# Substitutions in a helical minibinder against a spectrin alpha chain segment

The target is spectrin alpha chain, erythrocytic 1-like, from Clupeocephala; the sequence shown may be one domain of it.

Target sequence: ALEMEVSDHLKARSVMSDKLKSKQKEVQKALKTLDQEVKLRKEKLQEAHQLQLFKANQRLLLEWSVKQSGEMAEKGLPKTRAEAERLIVEHQDWKTEIDARAERIDSVRDFGLGLIRSGHGLKAEIQKALNQLEEAKSGLGRAWLNRNTTLEQARTLQVRRFTFIQ

Starting sequence of the 88-residue binder: MSKEEKEAKELYEETKEEIEEQLKKLKELKKEIEELIKIAKEHGEEAKELAKGFEKAKKKVDKAYKKYQELLEANEEYYKLAKKAFKE

Computed backbone of the complex, before any changes:
Amino acid sequence: ALEMEVSDHLKARSVMSDKLKSKQKEVQKALKTLDQEVKLRKEKLQEAHQLQLFKANQRLLLEWSVKQSGEMAEKGLPKTRAEAERLIVEHQDWKTEIDARAERIDSVRDFGLGLIRSGHGLKAEIQKALNQLEEAKSGLGRAWLNRNTTLEQARTLQVRRFTFIQ
Amino acid sequence: MSKEEKEAKELYEETKEEIEEQLKKLKELKKEIEELIKIAKEHGEEAKELAKGFEKAKKKVDKAYKKYQELLEANEEYYKLAKKAFKE
């Protein structure tokens, strides 16, 4: 009787210990992937943030380039040789800002290409944005060159008018 | 609202909900582990070693919880920065 009661107590403790060991295995399994899951979510969040930064920089550069291209195309002609020479100098000085923006565009392109290499689901959207940015960069260069040519021709016309009249 | 601002808001809200759901699951897991520690301490010498294992597990859950809280804060900060970047 006493031996059977002790045996029943030992059996009950063994069953509870087995249940706790089973629960320990469940908890260990759940924990095994936690650190990896956190790392993956951190990487996903960082990639999404990098995409947002890319889009913001791309939009700002695109808007600036389109605006400046339009403004250069709409600027008037000089009325005198002195005005033409002044505008040519101002246009040349402004080339430095255009070149700095072109370098920023190239940097954003490299950043976007890096995102394409790392993010398959967003690749087409990024490539479309890169194409827009390259078109804007080319357009900015053409607008500057067209204005430069126009100013040089206007200066030449004022010199020929002066010479012909005299 | 621009398309980019709308996409940023949707990403922020979705990410926040996902992280908050993970925090809830970790809180529930911690509560379960605390109960298992209590049970293990009540069941003799053999269960004391299991209790030590559950204490280690609780610490790992606490660390994971803190990391997800940091991600929740980062998501908030990234959204603030995105709003500034898209505001013109």

Every structure and every binding outcome below comes from a structure prediction model, not from a laboratory measurement.

## F to Y at position 86

The mutant carrying F to Y at position 86 scores far below the parent sequence, which here is the starting design. In the parent, F86 lies near the end of the binder's second helix, against target Q52 and A56, and its backbone hydrogen-bonds to target R59. The mutant has no reliably placed complex, so its new contacts cannot be read. The added hydroxyl makes the ring more polar, which may suit this contact poorly. The parent keeps F86.

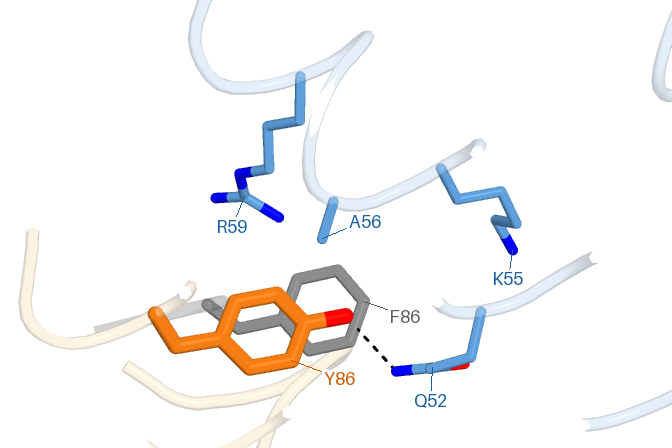
F to Y at position 86, with the old side chain in gray, the new one in orange and target residues Q52, K55, A56 and R59 in blue. Only one of the repeated predictions is pictured each time, with dashes for its possible hydrogen bonds; a bond that most other predictions lack is treated as absent in the text.

## L to P at position 11 and A to F at position 57

With L to P at position 11 and A to F at position 57, predicted binding is far weaker than for the parent sequence. L11, in the first helix, makes only slight contact with target A48 and Q52; A57, in the second, lightly touches target V27 and L31. The model does not settle on a complex for the double mutant. Proline disrupts helices, and that may contribute, but the pair does not show which substitution does the harm. Neither is kept.

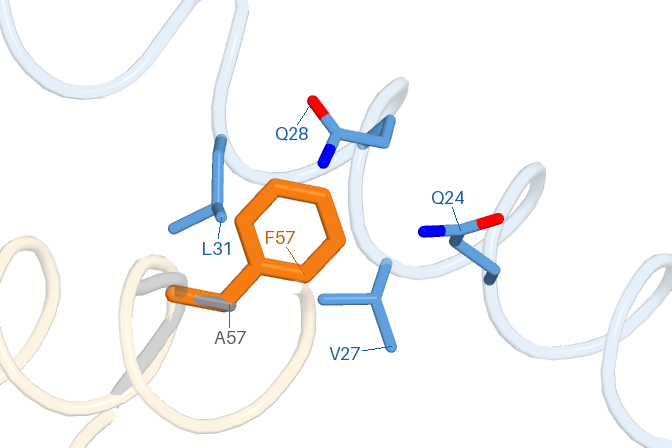
A to F at position 57, laid onto the earlier design's pose, with target residues Q24, V27, Q28 and L31.

## E to K at position 7

E to K at position 7 gives a mutant that scores above the parent sequence. E7, near the start of the first helix, forms a salt bridge with target K55 but also sits close to target E125, which has the same charge. K7 has no lasting contact with the target. Elsewhere, binder E46 gains a salt bridge with target K21, and A64 now rests on target L34. The substitution removes an attraction and a repulsion together, so the contacts at this position do not settle why the score rises. K7 is carried forward.

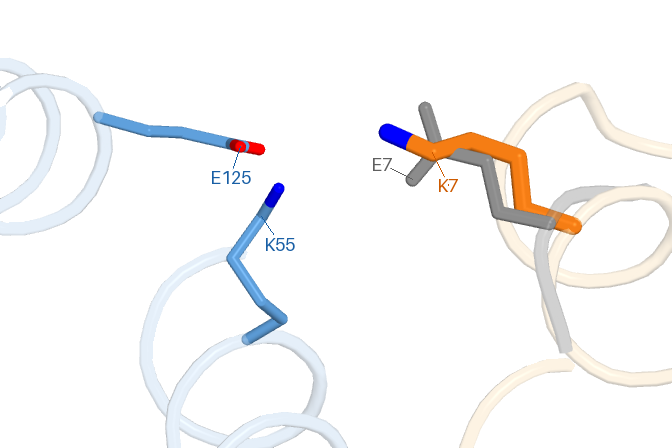
E to K at position 7, with target residues K55 and E125.

## L to R at position 26 and L to N at position 36

The double mutant with L to R at position 26 and L to N at position 36 scores far below the parent sequence. Both leucines are in the first helix: L26 covers target L34, and L36 lies along target K23. No dependable complex is predicted for the mutant. A likely factor is the loss of nonpolar surface, since both replacements are polar and one is charged, but their effects cannot be separated. Both leucines stay.

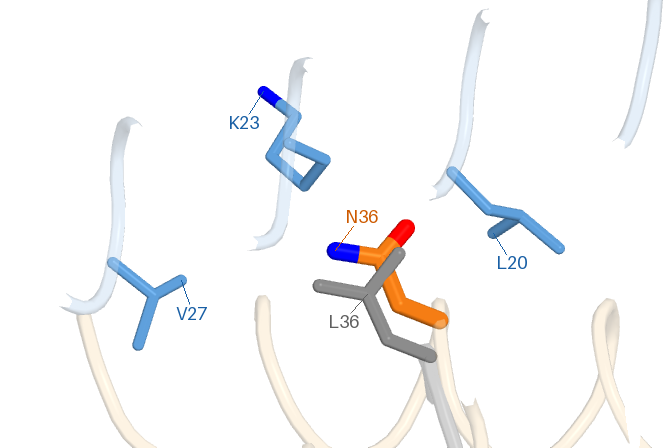
L to N at position 36, with target residues L20, K23 and V27.

## E to D at position 46 and A to I at position 64

Predicted binding is stronger than for the parent sequence when E to D at position 46 is combined with A to I at position 64. In the loop between the helices, E46 hydrogen-bonds to target S17 and pairs with target K21; D46 instead forms a salt bridge with target R13. In the second helix, A64 touches target L34, whereas I64 reaches target L31, L34 and D35. Binder Q22, L29 and V61 also gain contacts with target L31 or L34, while Y68 and N75 lose theirs with R41 and L45. The larger nonpolar side chain at position 64 probably helps, though the pair does not isolate it. Both substitutions are carried forward.

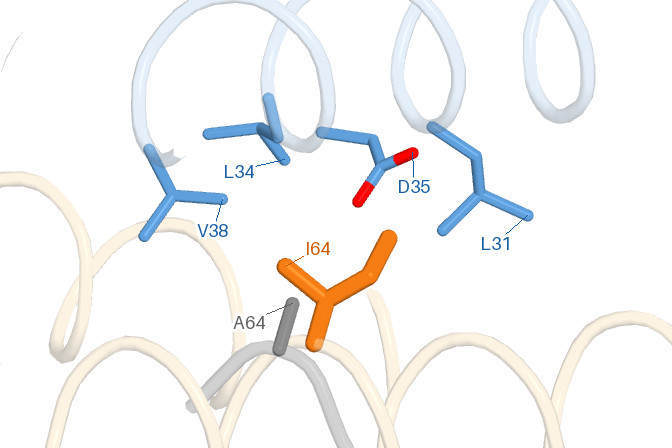
A to I at position 64, with target residues L31, L34, D35 and V38.

## L to Q at position 36 and A to Q at position 57

L to Q at position 36 with A to Q at position 57 leaves the score level with the parent sequence. Q36 still lies along target K23, as L36 does. Q57 makes firmer contact with target V27 and L31 than A57, and its side chain hydrogen-bonds to the backbone of target Q24. These local gains bring no predicted advantage, and the contacts do not explain why. The parent is unchanged.

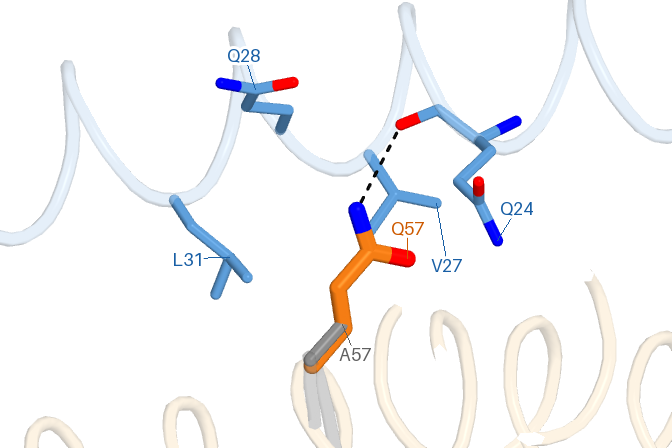
A to Q at position 57, with target residues Q24, V27, Q28 and L31.

## K to E at position 7 and L to E at position 81

The mutant with K to E at position 7 and L to E at position 81 scores above the parent sequence. The first substitution restores the starting residue, again close to the like-charged target E125. The second replaces a leucine that only grazes target H49 and Q52 with a glutamate that hydrogen-bonds to H49. Binder L11 now rests on target K44, and E14 forms salt bridges with R41 and K44. A polar partner for H49 may be part of the gain, but the two substitutions are not tested apart. Both are carried forward, so position 7 is E once more.

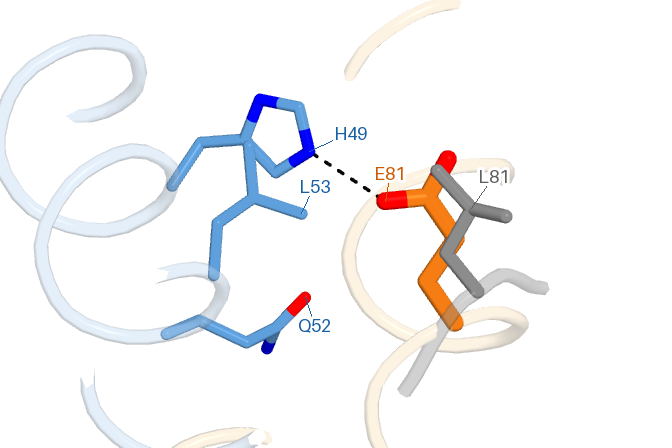
L to E at position 81, with target residues H49, Q52 and L53.

## L to F at position 50 and V to A at position 61

L to F at position 50 together with V to A at position 61 scores about the same as the parent sequence. At the start of the second helix, F50 meets the same target residues as L50: L20, K21 and Q24. A61 gives up most of V61's contact with target L31, while binder L29 gains contact with V27. Phenylalanine is still large and nonpolar, which may be why it can stand in for leucine. The parent keeps L50 and V61.

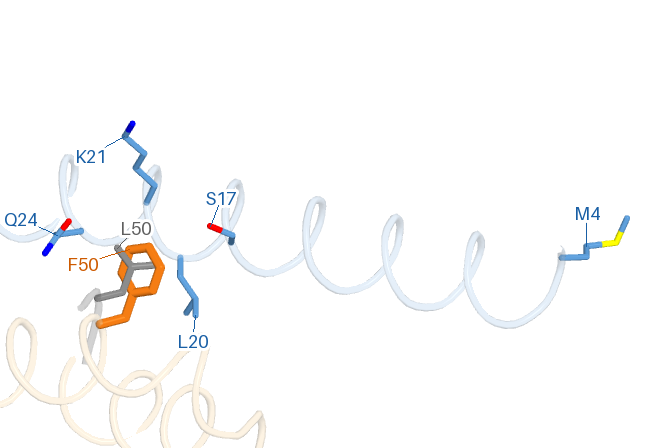
L to F at position 50, with target residues M4, S17, L20, K21 and Q24.

## L to F at position 50

Made alone, L to F at position 50 also leaves predicted binding essentially unchanged from the parent sequence. F50 still covers target L20 and K21 but no longer rests on Q24. The L20 contact, nonpolar on both sides, survives the exchange and may be what matters most here. L50 stays.

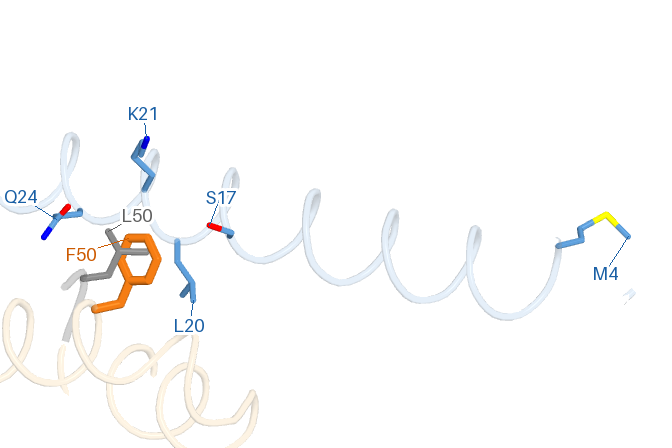
L to F at position 50 as a single substitution, with target residues M4, S17, L20, K21 and Q24.

## I to F at position 33 and F to L at position 86

Combining I to F at position 33 with F to L at position 86 gives a mutant that scores below the parent sequence. F33 keeps the contact that I33 makes with target V27. At position 86 more is lost: F86 lies against target Q52, K55, A56 and R59, while L86 reaches only A56. Binder E4 also loses its salt bridge with K55, and L11 its contact with K44. The smaller, non-aromatic side chain at position 86 plausibly covers too little of the target, although the pair leaves this unproven. Neither substitution is kept.

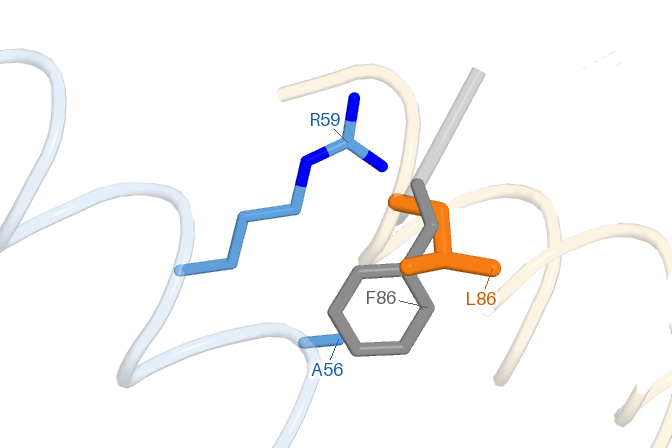
F to L at position 86, with the old binder laid onto the new pose and target residues A56 and R59.

## L to F at position 50 and G to T at position 53

The mutant with L to F at position 50 and G to T at position 53 matches the parent sequence in score. F50 again rests on target L20 and K21. G53 has no lasting target contact, whereas T53 touches Q24, the residue F50 leaves. One small contact may simply replace another. The parent remains as it is.

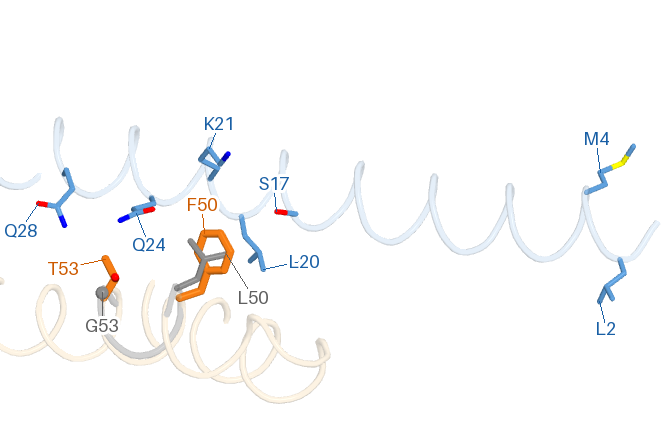
L to F at position 50 and G to T at position 53, with target residues L2, M4, S17, L20, K21, Q24 and Q28.

## L to A at position 50 and N to H at position 75

L to A at position 50 with N to H at position 75 gives weaker predicted binding than the parent sequence. A50 keeps target L20 but loses K21 and Q24. H75 makes fuller contact with target L45 than N75 does. At a distance, binder E4 lets go of K55 and L11 of K44. Alanine's small size at position 50 is a reasonable suspect, since the bulkier phenylalanine holds the score level, but the histidine's share is unknown. Both parent residues stay.

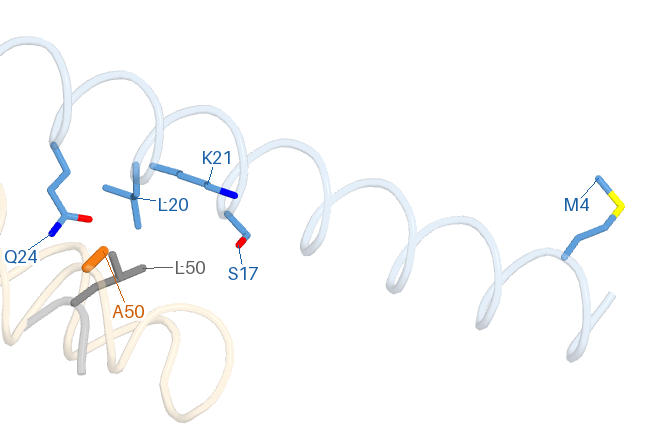
L to A at position 50, with target residues M4, S17, L20, K21 and Q24.

## E to Q at position 18

With E to Q at position 18, the score stays about where the parent sequence has it. E18, in the first helix, forms a salt bridge with target R41; Q18 has no charge but hydrogen-bonds to the same arginine. That remaining polar contact may make up for the lost charge pairing. E18 is retained.

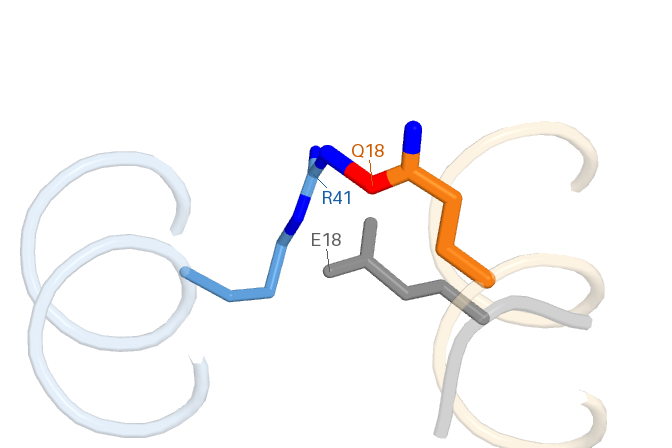
E to Q at position 18, with target residue R41.

## L to N at position 11 and K to R at position 60

L to N at position 11 with K to R at position 60 makes no clear difference to predicted binding relative to the parent sequence. N11 gives up L11's contact with target K44 and only brushes A48. R60 lies on target L31, just as K60 does. Binder E4 loses K55 and E14 loses R41, while I19, I64 and Y68 gain contacts. These losses and gains may offset one another. The parent is not altered.

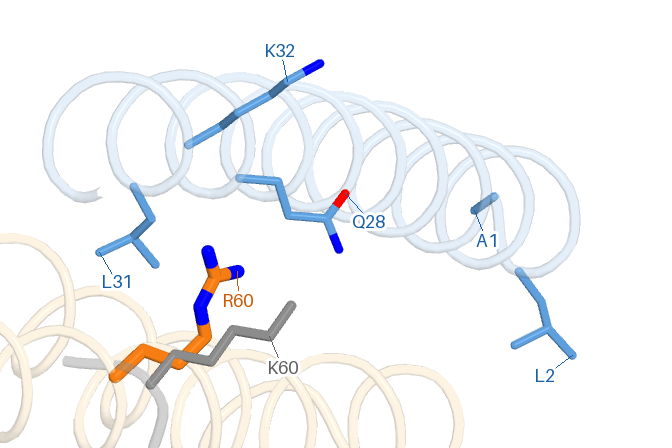
K to R at position 60, with target residues A1, L2, Q28, L31 and K32.

## L to W at position 26 and Y to S at position 68

The double mutant with L to W at position 26 and Y to S at position 68 scores on a par with the parent sequence. W26 covers target L31 as well as L34, the residue L26 touches. In the second helix, Y68 rests on target V38, and its side chain hydrogen-bonds to the backbone of L34 and V38; S68 keeps only a faint contact with V38. The larger aromatic side chain at position 26 may compensate for what position 68 loses. Neither substitution is adopted.

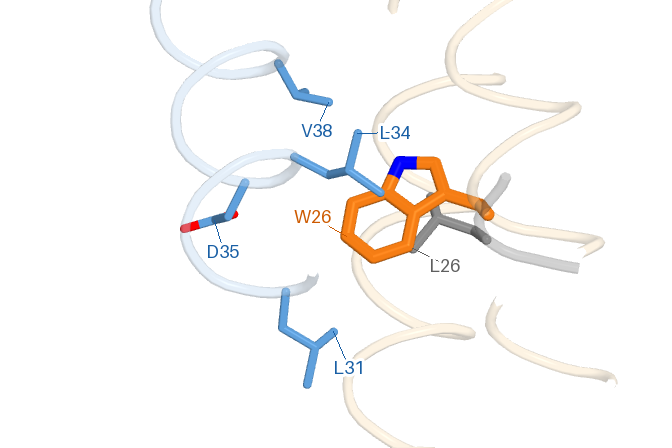
L to W at position 26, with target residues L31, L34, D35 and V38.

## K to R at position 25

K to R at position 25 leaves predicted binding about equal to that of the parent sequence. K25, in the first helix, only skims target L34, and R25 has no lasting contact at all. The charge is the same and little contact is at stake, which fits the flat result. K25 stays.

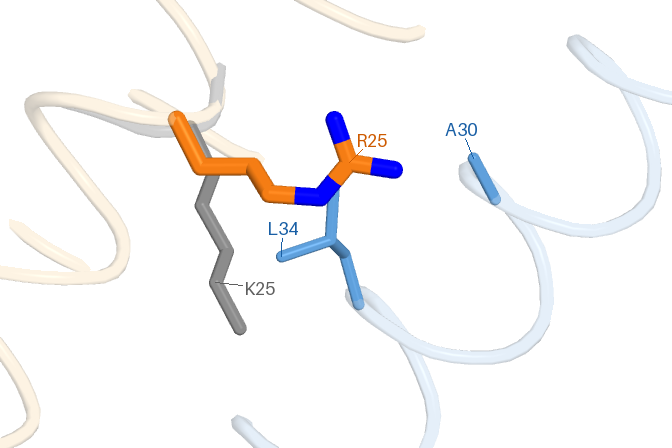
K to R at position 25, with target residues A30 and L34.

## H to M at position 43

H to M at position 43 yields a score close to that of the parent sequence. H43, near the end of the first helix, rests on target M16. M43 keeps that contact, adds S17, and hydrogen-bonds through its backbone to R13. The retained M16 contact may account for the steady score; the additions bring no visible benefit. H43 remains.

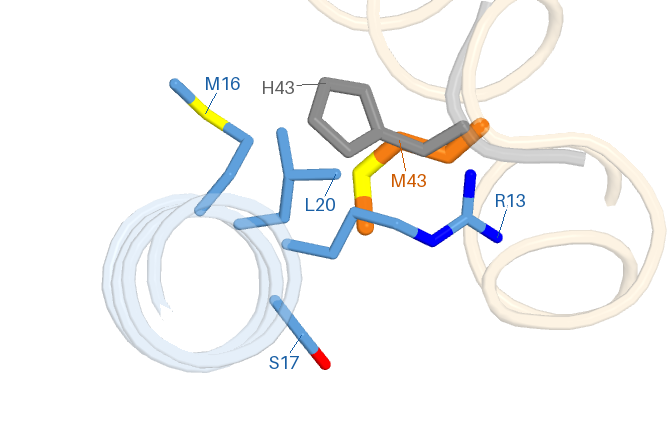
H to M at position 43, with target residues R13, M16, S17 and L20.

## The best-scoring sequence

The best design is the one that gained E7 and E81 together. It differs from the starting sequence by E to D at position 46, A to I at position 64 and L to E at position 81, and it scores far above it.

Sequence of the best-scoring design: MSKEEKEAKELYEETKEEIEEQLKKLKELKKEIEELIKIAKEHGEDAKELAKGFEKAKKKVDKIYKKYQELLEANEEYYKEAKKAFKE

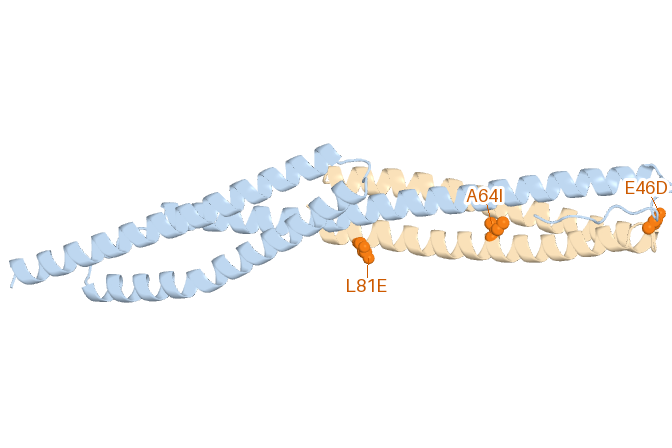
The whole final complex, with the target in pale blue, the binder in pale orange and the side chains that differ from the start as orange spheres.

## What this target favors in a binder

The predictions favor nonpolar side chains along the middle of the interface. Binder L26, L29, I33, V61 and I64 meet target V27, L31 and L34. Position 26 accepts tryptophan in one pair, while arginine there belongs to a pair that fails badly. Isoleucine at position 64 arrives in a pair that improves the score. At position 50, leucine and phenylalanine serve equally well against target L20; alanine appears in a weaker pair.

Position 86 favors phenylalanine, near target Q52 and A56. Tyrosine alone is far worse, and leucine is worse in combination.

Around the nonpolar middle, the target offers many positive charges. Acidic binder residues answer them: E4 at K55 and R59, E14 at R41 and K44, E32 at K23, and D46 at R13 when it is introduced. Not every such charge is essential, since glutamine replaces E18 without a clear penalty. Glutamate at position 81 offers H49 a polar partner. Position 7 stays unresolved: lysine alone improves the score, yet the return to glutamate comes within a pair that improves it again.

The predictions advise caution with proline at position 11 and phenylalanine at position 57, tested only together, and with losing nonpolar surface at positions 26 and 36 at once. Glutamine at position 36 is tolerated alongside glutamine at position 57. Positions 25 and 43 accept the single changes tried, so they offer freedom but no demonstrated gain.